The target is the ribonuclease P protein component from Nitrospirota: MVEGLLKTEEPKGESGFRPPKVTLKRLTRPEIRNVFEKGRKVLSSAFVLFFIESRASTPPSYSIQVKKKLGTAAERNRTKRIFREALQRHKLLLKGYQLILIPRSDSKGIGLNDAVDQVMKIFLGMQRKK

The starting design is an 81-residue minibinder: EEEEELLSAEEIIEYVVEEMRYIMKIENSTSLSRSNYEMLRNLLIDLARDNGLPGELEELERRVWERYKKVVEERKAKAAQ

Modelled complex:
Amino acid sequence: MVEGLLKTEEPKGESGFRPPKVTLKRLTRPEIRNVFEKGRKVLSSAFVLFFIESRASTPPSYSIQVKKKLGTAAERNRTKRIFREALQRHKLLLKGYQLILIPRSDSKGIGLNDAVDQVMKIFLGMQRKK
Amino acid sequence: EEEEELLSAEEIIEYVVEEMRYIMKIENSTSLSRSNYEMLRNLLIDLARDNGLPGELEELERRVWERYKKVVEERKAKAAQ
Repeated sequence: MVEGLLKTEEPKGESGFRPPKVTLKRLTRPEIRNVFEKGRKVLSSAFVLFFIESRASTPPSYSIQVKKKLGTAAERNRTKRIFREALQRHKLLLKGYQLILIPRSDSKGIGLNDAVDQVMKIFLGMQRKK
Repeated sequence: EEEEELLSAEEIIEYVVEEMRYIMKIENSTSLSRSNYEMLRNLLIDLARDNGLPGELEELERRVWERYKKVVEERKAKAAQ
């Protein structure tokens, strides 16, 4: 961890786990506005999530919006990459959703494992609220 | 152009089993609800299709069910410790 990189090591092939290569789709600007206007809001310890269930059952669409106050450009880019990877790890479970993920500023040091856990936790909460 | 790397049957099963472990971890449970199991079954269907294995779905489902039983036993053993 001395590298200033959190636990964002490349996926370990030795664990026998490798996520699919299919890339999540990015929300368009109109879709982002629609999610903010008509979506629901949920919170985790690491981020705020806005979401709406999409009619299409295609791969989920997303936006990760890292606020400038979170940190330096390097810290913001790292945080965006961490949450993109966390979403990638669960992308097929997120099918049918349009998501806007806004990391909280105190999560700039978050590790990948924790981010993956937080994404699963939010997803299960979304299922319970229908 | 790097989209040609397909997952093997084993890798697909591991992906689904890992999601299963995450669900049980977050819910602090030793088993899956029916709705969570069906959700993972839908995941398996998507992975089989995306990786060129839709004709092997029945076998993949059987193997995932076998792995689920093992995960349940692992979690029960840990809970007893």

The site comprises two helical stretches of the target, around Leu93 and Met120, and a loop carrying Phe17 and Pro20. The binder's first helix runs from that loop across to Met120, while its second helix meets target Leu92, Leu93 and Phe123. All structures and binding outcomes described here are computed predictions, not measurements.

## Met39→Asn

Swapping Met39→Asn in the binder's second helix leaves the ranking essentially unchanged. Methionine lies against target Leu93 and Phe123, but the asparagine variant cannot be placed reliably, so its contacts offer no explanation. The starting design remains the baseline, the best design so far, on which each variant is built and judged.

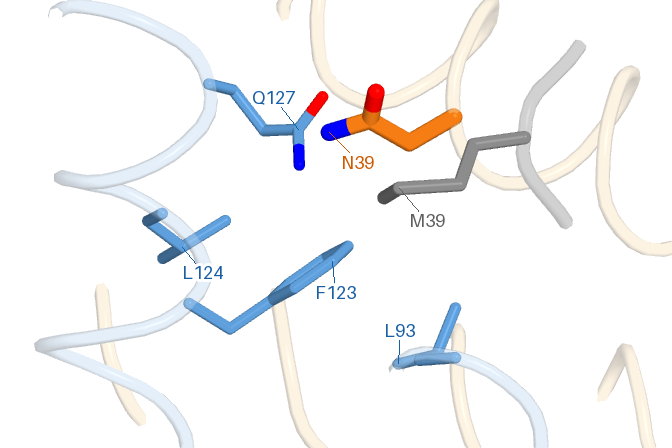
Met39→Asn, with the old side chain in gray, the new one in orange, and target Leu93, Phe123, Leu124 and Gln127 in blue. In every panel, a dashed line is a polar contact in that particular model; a bond that most other predictions lack is treated as absent in the text.

## Ile26→Asp

With Ile26→Asp in the first helix, the design is predicted to bind worse. Isoleucine rests on target Met120, Lys121 and Leu124, whereas the variant's binding mode is uncertain. A carboxylate is plausibly costly to bury against this largely nonpolar surface, and the swap is dropped.

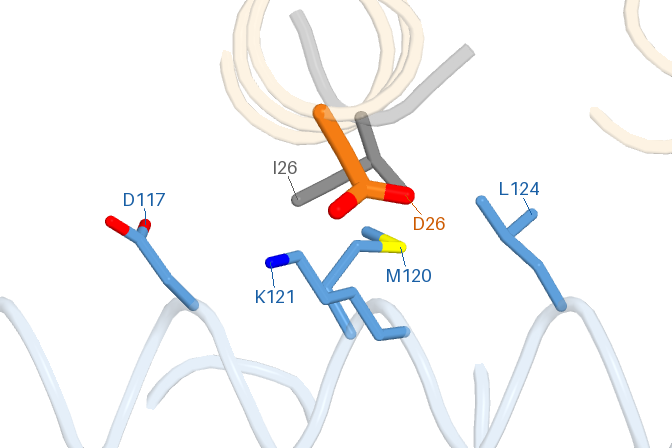
Ile26→Asp beside target Asp117, Met120, Lys121 and Leu124.

## Leu43→Phe

Leu43→Phe, in the second helix, improves the modelled interface greatly. Leucine reaches only target Leu92, while phenylalanine covers both Leu92 and Leu93 as the binder shifts position. The broad aromatic ring probably fits this hydrophobic patch more fully. This variant becomes the baseline.

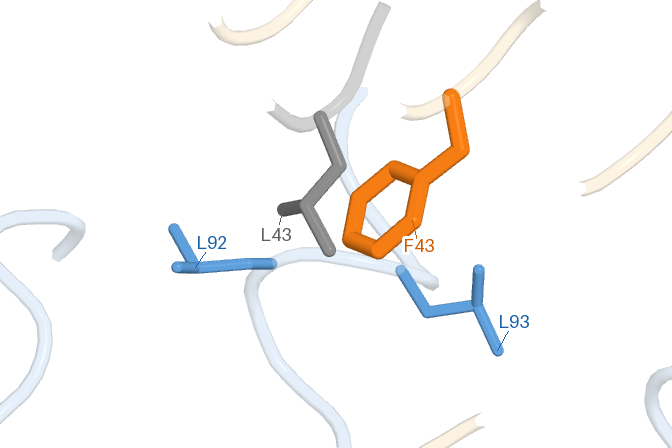
Leu43→Phe with target Leu92 and Leu93.

## Glu14→Asp/Phe43→Leu

The variant Glu14→Asp/Phe43→Leu ranks worse and is set aside. In the first helix, Asp14 touches target Phe17 as glutamate does, and Leu43 here retains contact with target Leu92 and Leu93. Given the preceding variant, losing the ring is the likely cause, although the shorter acid may contribute.

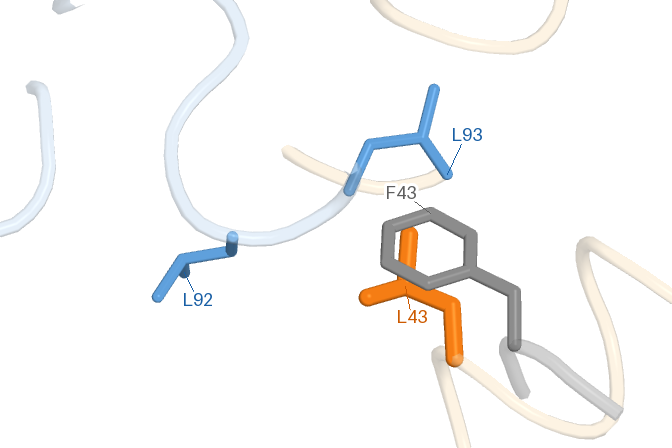
Phe43→Leu next to target Leu92 and Leu93.

## Glu19→Thr

After Glu19→Thr in the first helix, the modelled interaction gets weaker. Glutamate hydrogen-bonds to target His90 and lies along His90, Leu93 and Met120; threonine, apparently too short to span them, keeps only Leu93. The binder also moves, so that its Lys25 loses a salt bridge to target Asp117, while its Tyr22 leaves target Val116 and hydrogen-bonds to Asp117. Glu19 is retained.

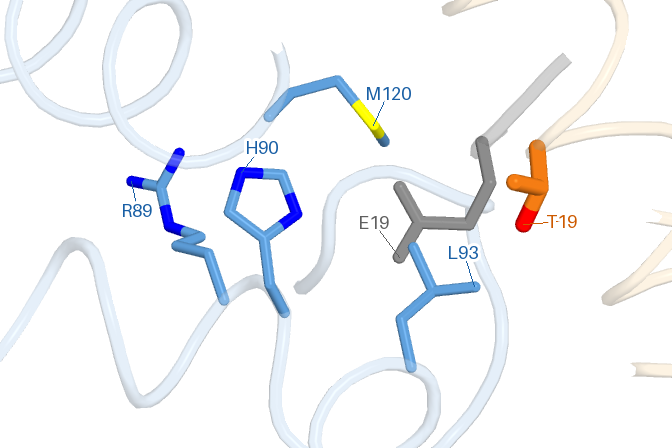
Glu19→Thr among target Arg89, His90, Leu93 and Met120.

## Leu7→Pro

The modelled interface deteriorates with Leu7→Pro, in the binder's N-terminal loop. Leucine only grazes target Leu92 in the baseline, and proline settles against target Pro20. Further away, binder Glu19 gains a salt bridge to target Arg89 but stops packing against His90 and Met120, and binder Lys25 no longer rests on target Asp117. Proline's constrained backbone may disturb the seating of the adjoining helix, and Leu7 stays.

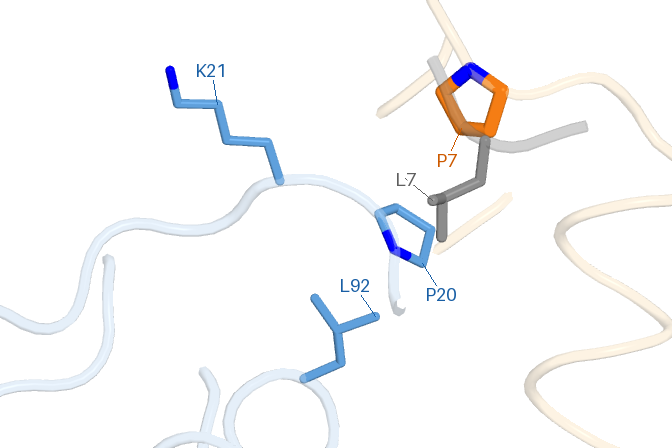
Leu7→Pro near target Pro20, Lys21 and Leu92.

## Phe43→Met

A binder carrying Phe43→Met is predicted to bind far worse. Methionine still meets target Leu92 and Leu93, but the binder is displaced: its Glu19 loses packing against target His90 and Met120, as does its Lys25 against Asp117. New polar links, from binder Glu5 to target Arg18 and binder Tyr22 to target Asp117, do not compensate. The patch seems to favor a rigid ring over a flexible hydrophobic chain, and the baseline keeps Phe43.

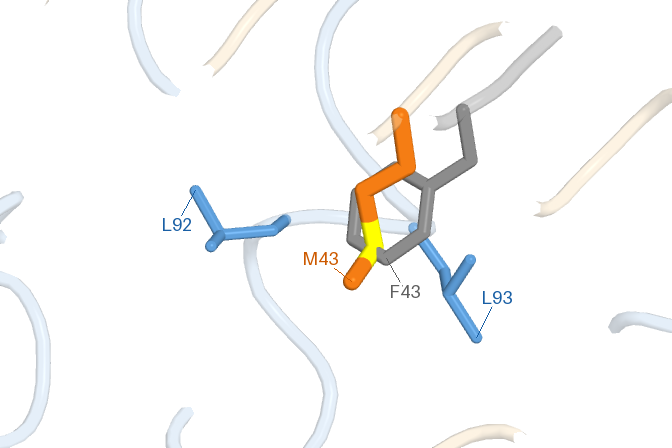
Phe43→Met alongside target Leu92 and Leu93.

## Ser8→Gln/Glu14→Gln

Together, Ser8→Gln/Glu14→Gln make the modelled interaction much weaker. Binder loop position 8 has no lasting target contact with either side chain, while position 14 moves from target Phe17 to Pro11. The binder shifts, with the same packing losses at its Glu19 and Lys25 and the same new Tyr22 hydrogen bond as in Phe43→Met. That rearrangement may explain the decline, but neither swap can be blamed alone, and neither is kept.

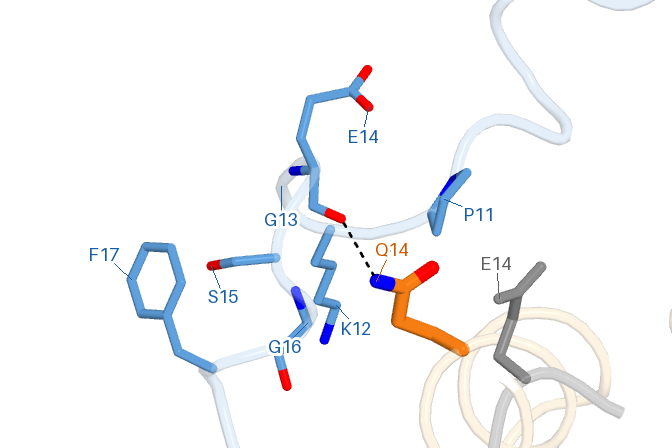
Glu14→Gln with the target segment from Pro11 to Phe17.

## Ile23→Phe

Ile23→Phe, in the first helix, ranks worse than the baseline. Isoleucine sits against target Met120 and Leu124, and phenylalanine extends this to Phe123. However, the complex rearranges, parting binder Met39 from target Phe123 and binder Glu19 from target Met120. The ring appears to gain its contact at its neighbors' expense, and it is not adopted.

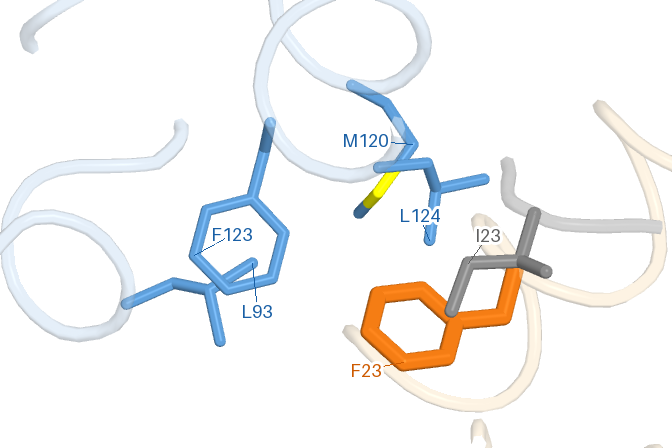
Ile23→Phe amid target Leu93, Met120, Phe123 and Leu124.

## Glu11→Lys/Ile23→Asn

With Glu11→Lys/Ile23→Asn, both in the first helix, the modelled interface deteriorates sharply. Position 11 makes no consistent target contact before or after, whereas Asn23 merely brushes target Met120 and Leu124, which isoleucine covers. The repositioned binder also brings its Glu4 against target Val22. Lost hydrophobic packing is a reasonable explanation, though the charge reversal is not tested separately. Both swaps are discarded.

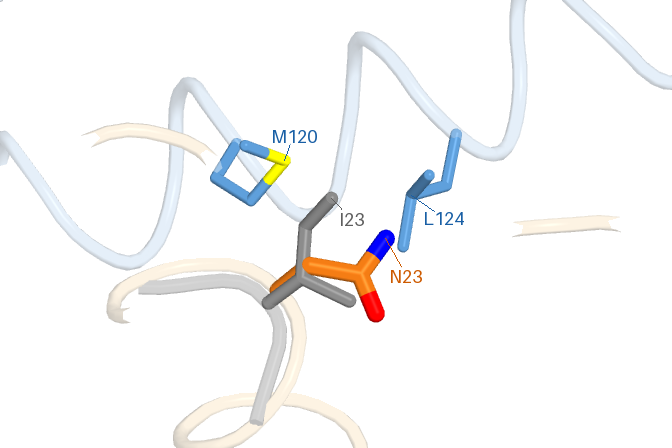
Ile23→Asn at target Met120 and Leu124, with the old binder superimposed on the new pose.

## Ile26→Val

The swap Ile26→Val yields a design predicted to bind far better. Valine touches the same target residues as isoleucine does in the baseline, namely Asp117, Met120 and Lys121, so the contacts alone do not explain the gain. The binder does shift, and a residue that is one carbon smaller yet, unlike aspartate, still nonpolar may let the helices fit together better. Val26 joins Phe43 in the baseline.

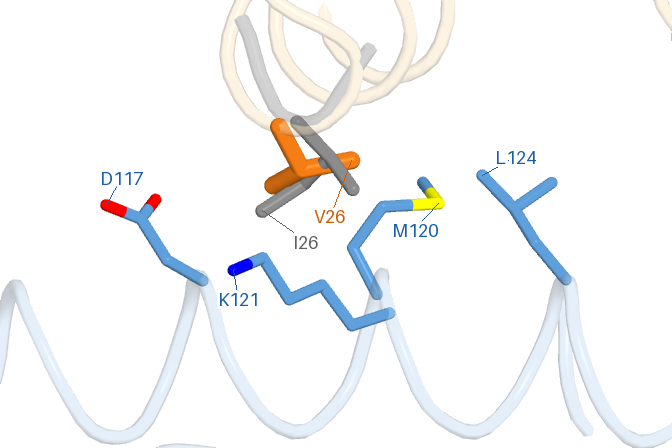
Ile26→Val facing target Asp117, Met120, Lys121 and Leu124.

## Asn36→Arg/Phe43→Leu

The modelled interaction weakens when the second helix carries Asn36→Arg/Phe43→Leu. Arginine lies against target Leu124, which asparagine hardly reaches, but brings its positive charge near target Arg128. Leu43 keeps target Leu93 and loses Leu92. Repulsion, reduced packing or both may outweigh the gains elsewhere, where binder Tyr15 hydrogen-bonds to the backbone of target Leu92 and binder Met39 meets target Leu124. The baseline stands.

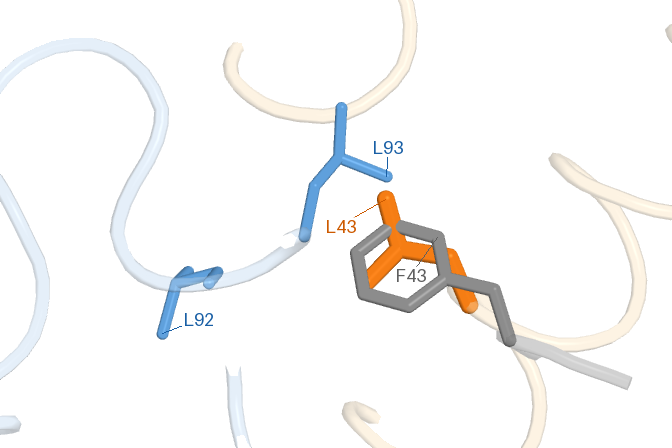
Phe43→Leu shown with target Leu92 and Leu93.

## Glu5→Gly

Glu5→Gly, in the N-terminal loop, ranks about level with the baseline. Glutamate leans on target Lys21 and forms a salt bridge with it; glycine has no persistent partner, and the binder moves. This peripheral ion pair presumably contributes little. The swap is not carried forward.

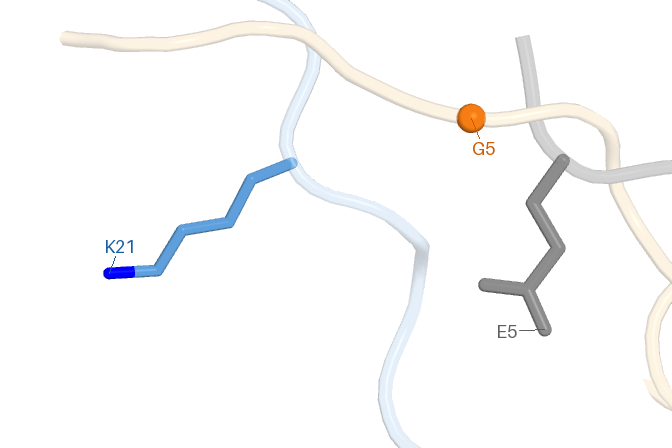
Glu5→Gly near target Lys21.

## Glu18→Met/Asp50→Glu

With Glu18→Met/Asp50→Glu, the modelled interaction gets stronger. Position 18, in the first helix, only skims target Arg89 in either form, and position 50, in the second, keeps its salt bridge to target Lys95. Binder Glu5 stops packing against target Lys21. These contacts give no clear reason for the gain, although the longer acid might reach Lys95 more comfortably. The swaps enter the baseline together, their separate effects unknown.

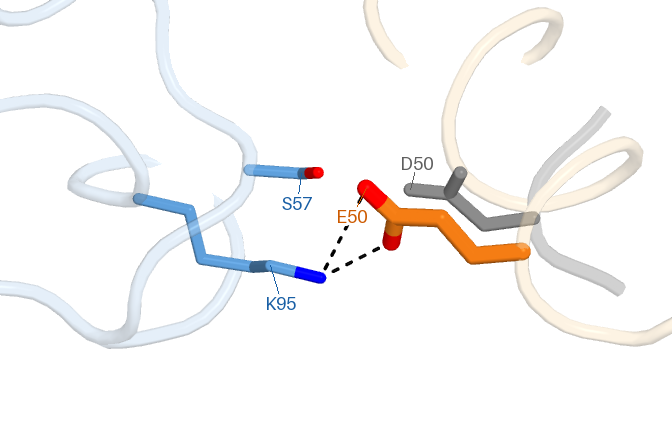
Asp50→Glu beside target Ser57 and Lys95.

## Tyr22→Val

The first-helix variant Tyr22→Val is predicted to bind worse. Tyrosine hydrogen-bonds to target Arg89 and spreads over Arg89, His90, Val116 and Met120, whereas valine retains only His90 and Met120. Binder Tyr15 gains hydrogen bonds to the target backbone at Arg89, Lys91 and Leu92, but these apparently cannot replace the lost ring and hydroxyl. Tyr22 remains.

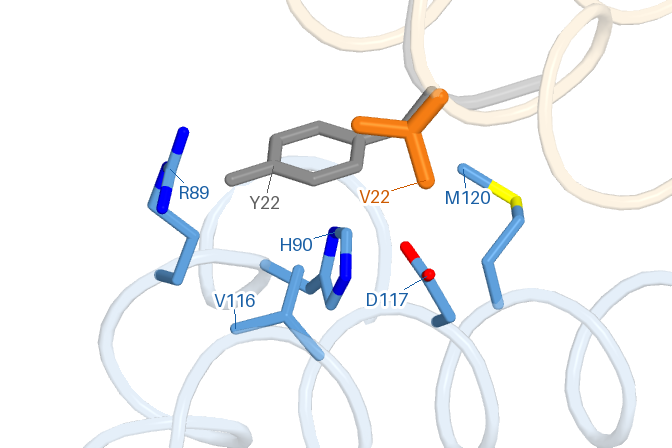
Tyr22→Val among target Arg89, His90, Val116, Asp117 and Met120.

## Glu74→Tyr

Glu74→Tyr makes no appreciable difference to the modelled interface. The position lies in the binder's third helix, and neither side chain engages the target consistently, which probably accounts for the result. The baseline keeps glutamate.

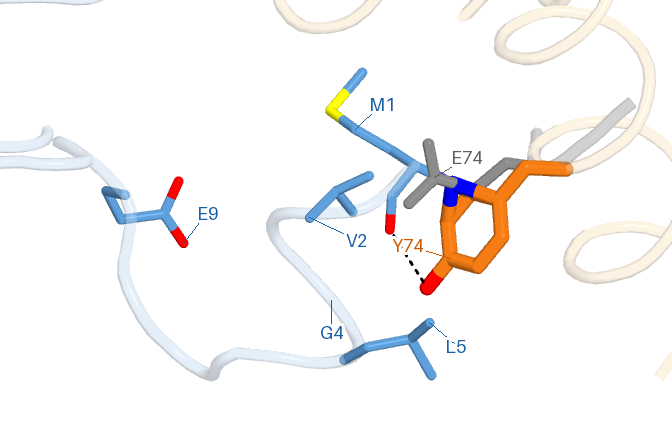
Glu74→Tyr with target Met1, Val2, Gly4, Leu5 and Glu9.

## The resulting design

The best design overall carries Glu18→Met/Ile26→Val/Leu43→Phe/Asp50→Glu. It ranks far better than the starting design, and its interface is predicted with confidence.

Its sequence is: EEEEELLSAEEIIEYVVMEMRYIMKVENSTSLSRSNYEMLRNFLIDLARENGLPGELEELERRVWERYKKVVEERKAKAAQ

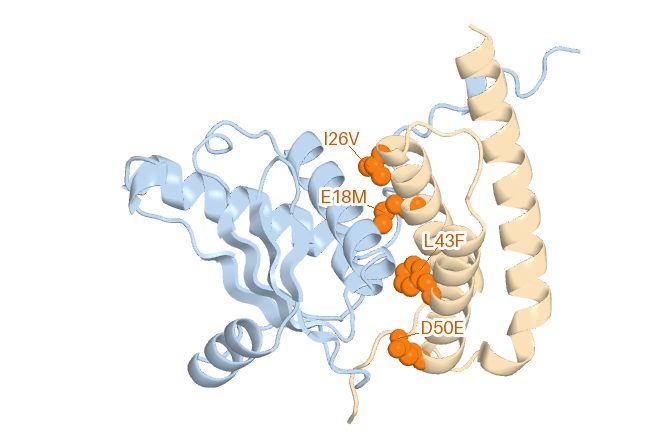
The whole final complex, with the target in pale blue, the binder in pale orange, and side chains that differ from the start as orange spheres.

The predictions favor a binder whose hydrophobic side chains are matched in size to each part of the site. Over target Leu92 and Leu93, binder position 43 does better with phenylalanine than with leucine or methionine. Along the target helix bearing Met120, compact branched residues are preferred: isoleucine at binder position 23 and valine at 26.

They also favor side chains that combine reach with hydrogen bonding, namely binder Glu19 for target His90 and binder Tyr22 for target Arg89. Around these, binder Tyr15 lies against the target's Phe17 loop, and binder Lys25 and Glu50 pair with target Asp117 and Lys95, respectively, although Glu50 is supported only in combination with Met18.

The predictions argue against shortening binder residues 19 or 22, placing a bulky ring at 23, introducing an acid at 26 or putting proline at 7. Less certainly, since the evidence comes from paired swaps, they disfavor a polar residue at 23, replacement of binder Glu14 and a positive charge close to target Arg128.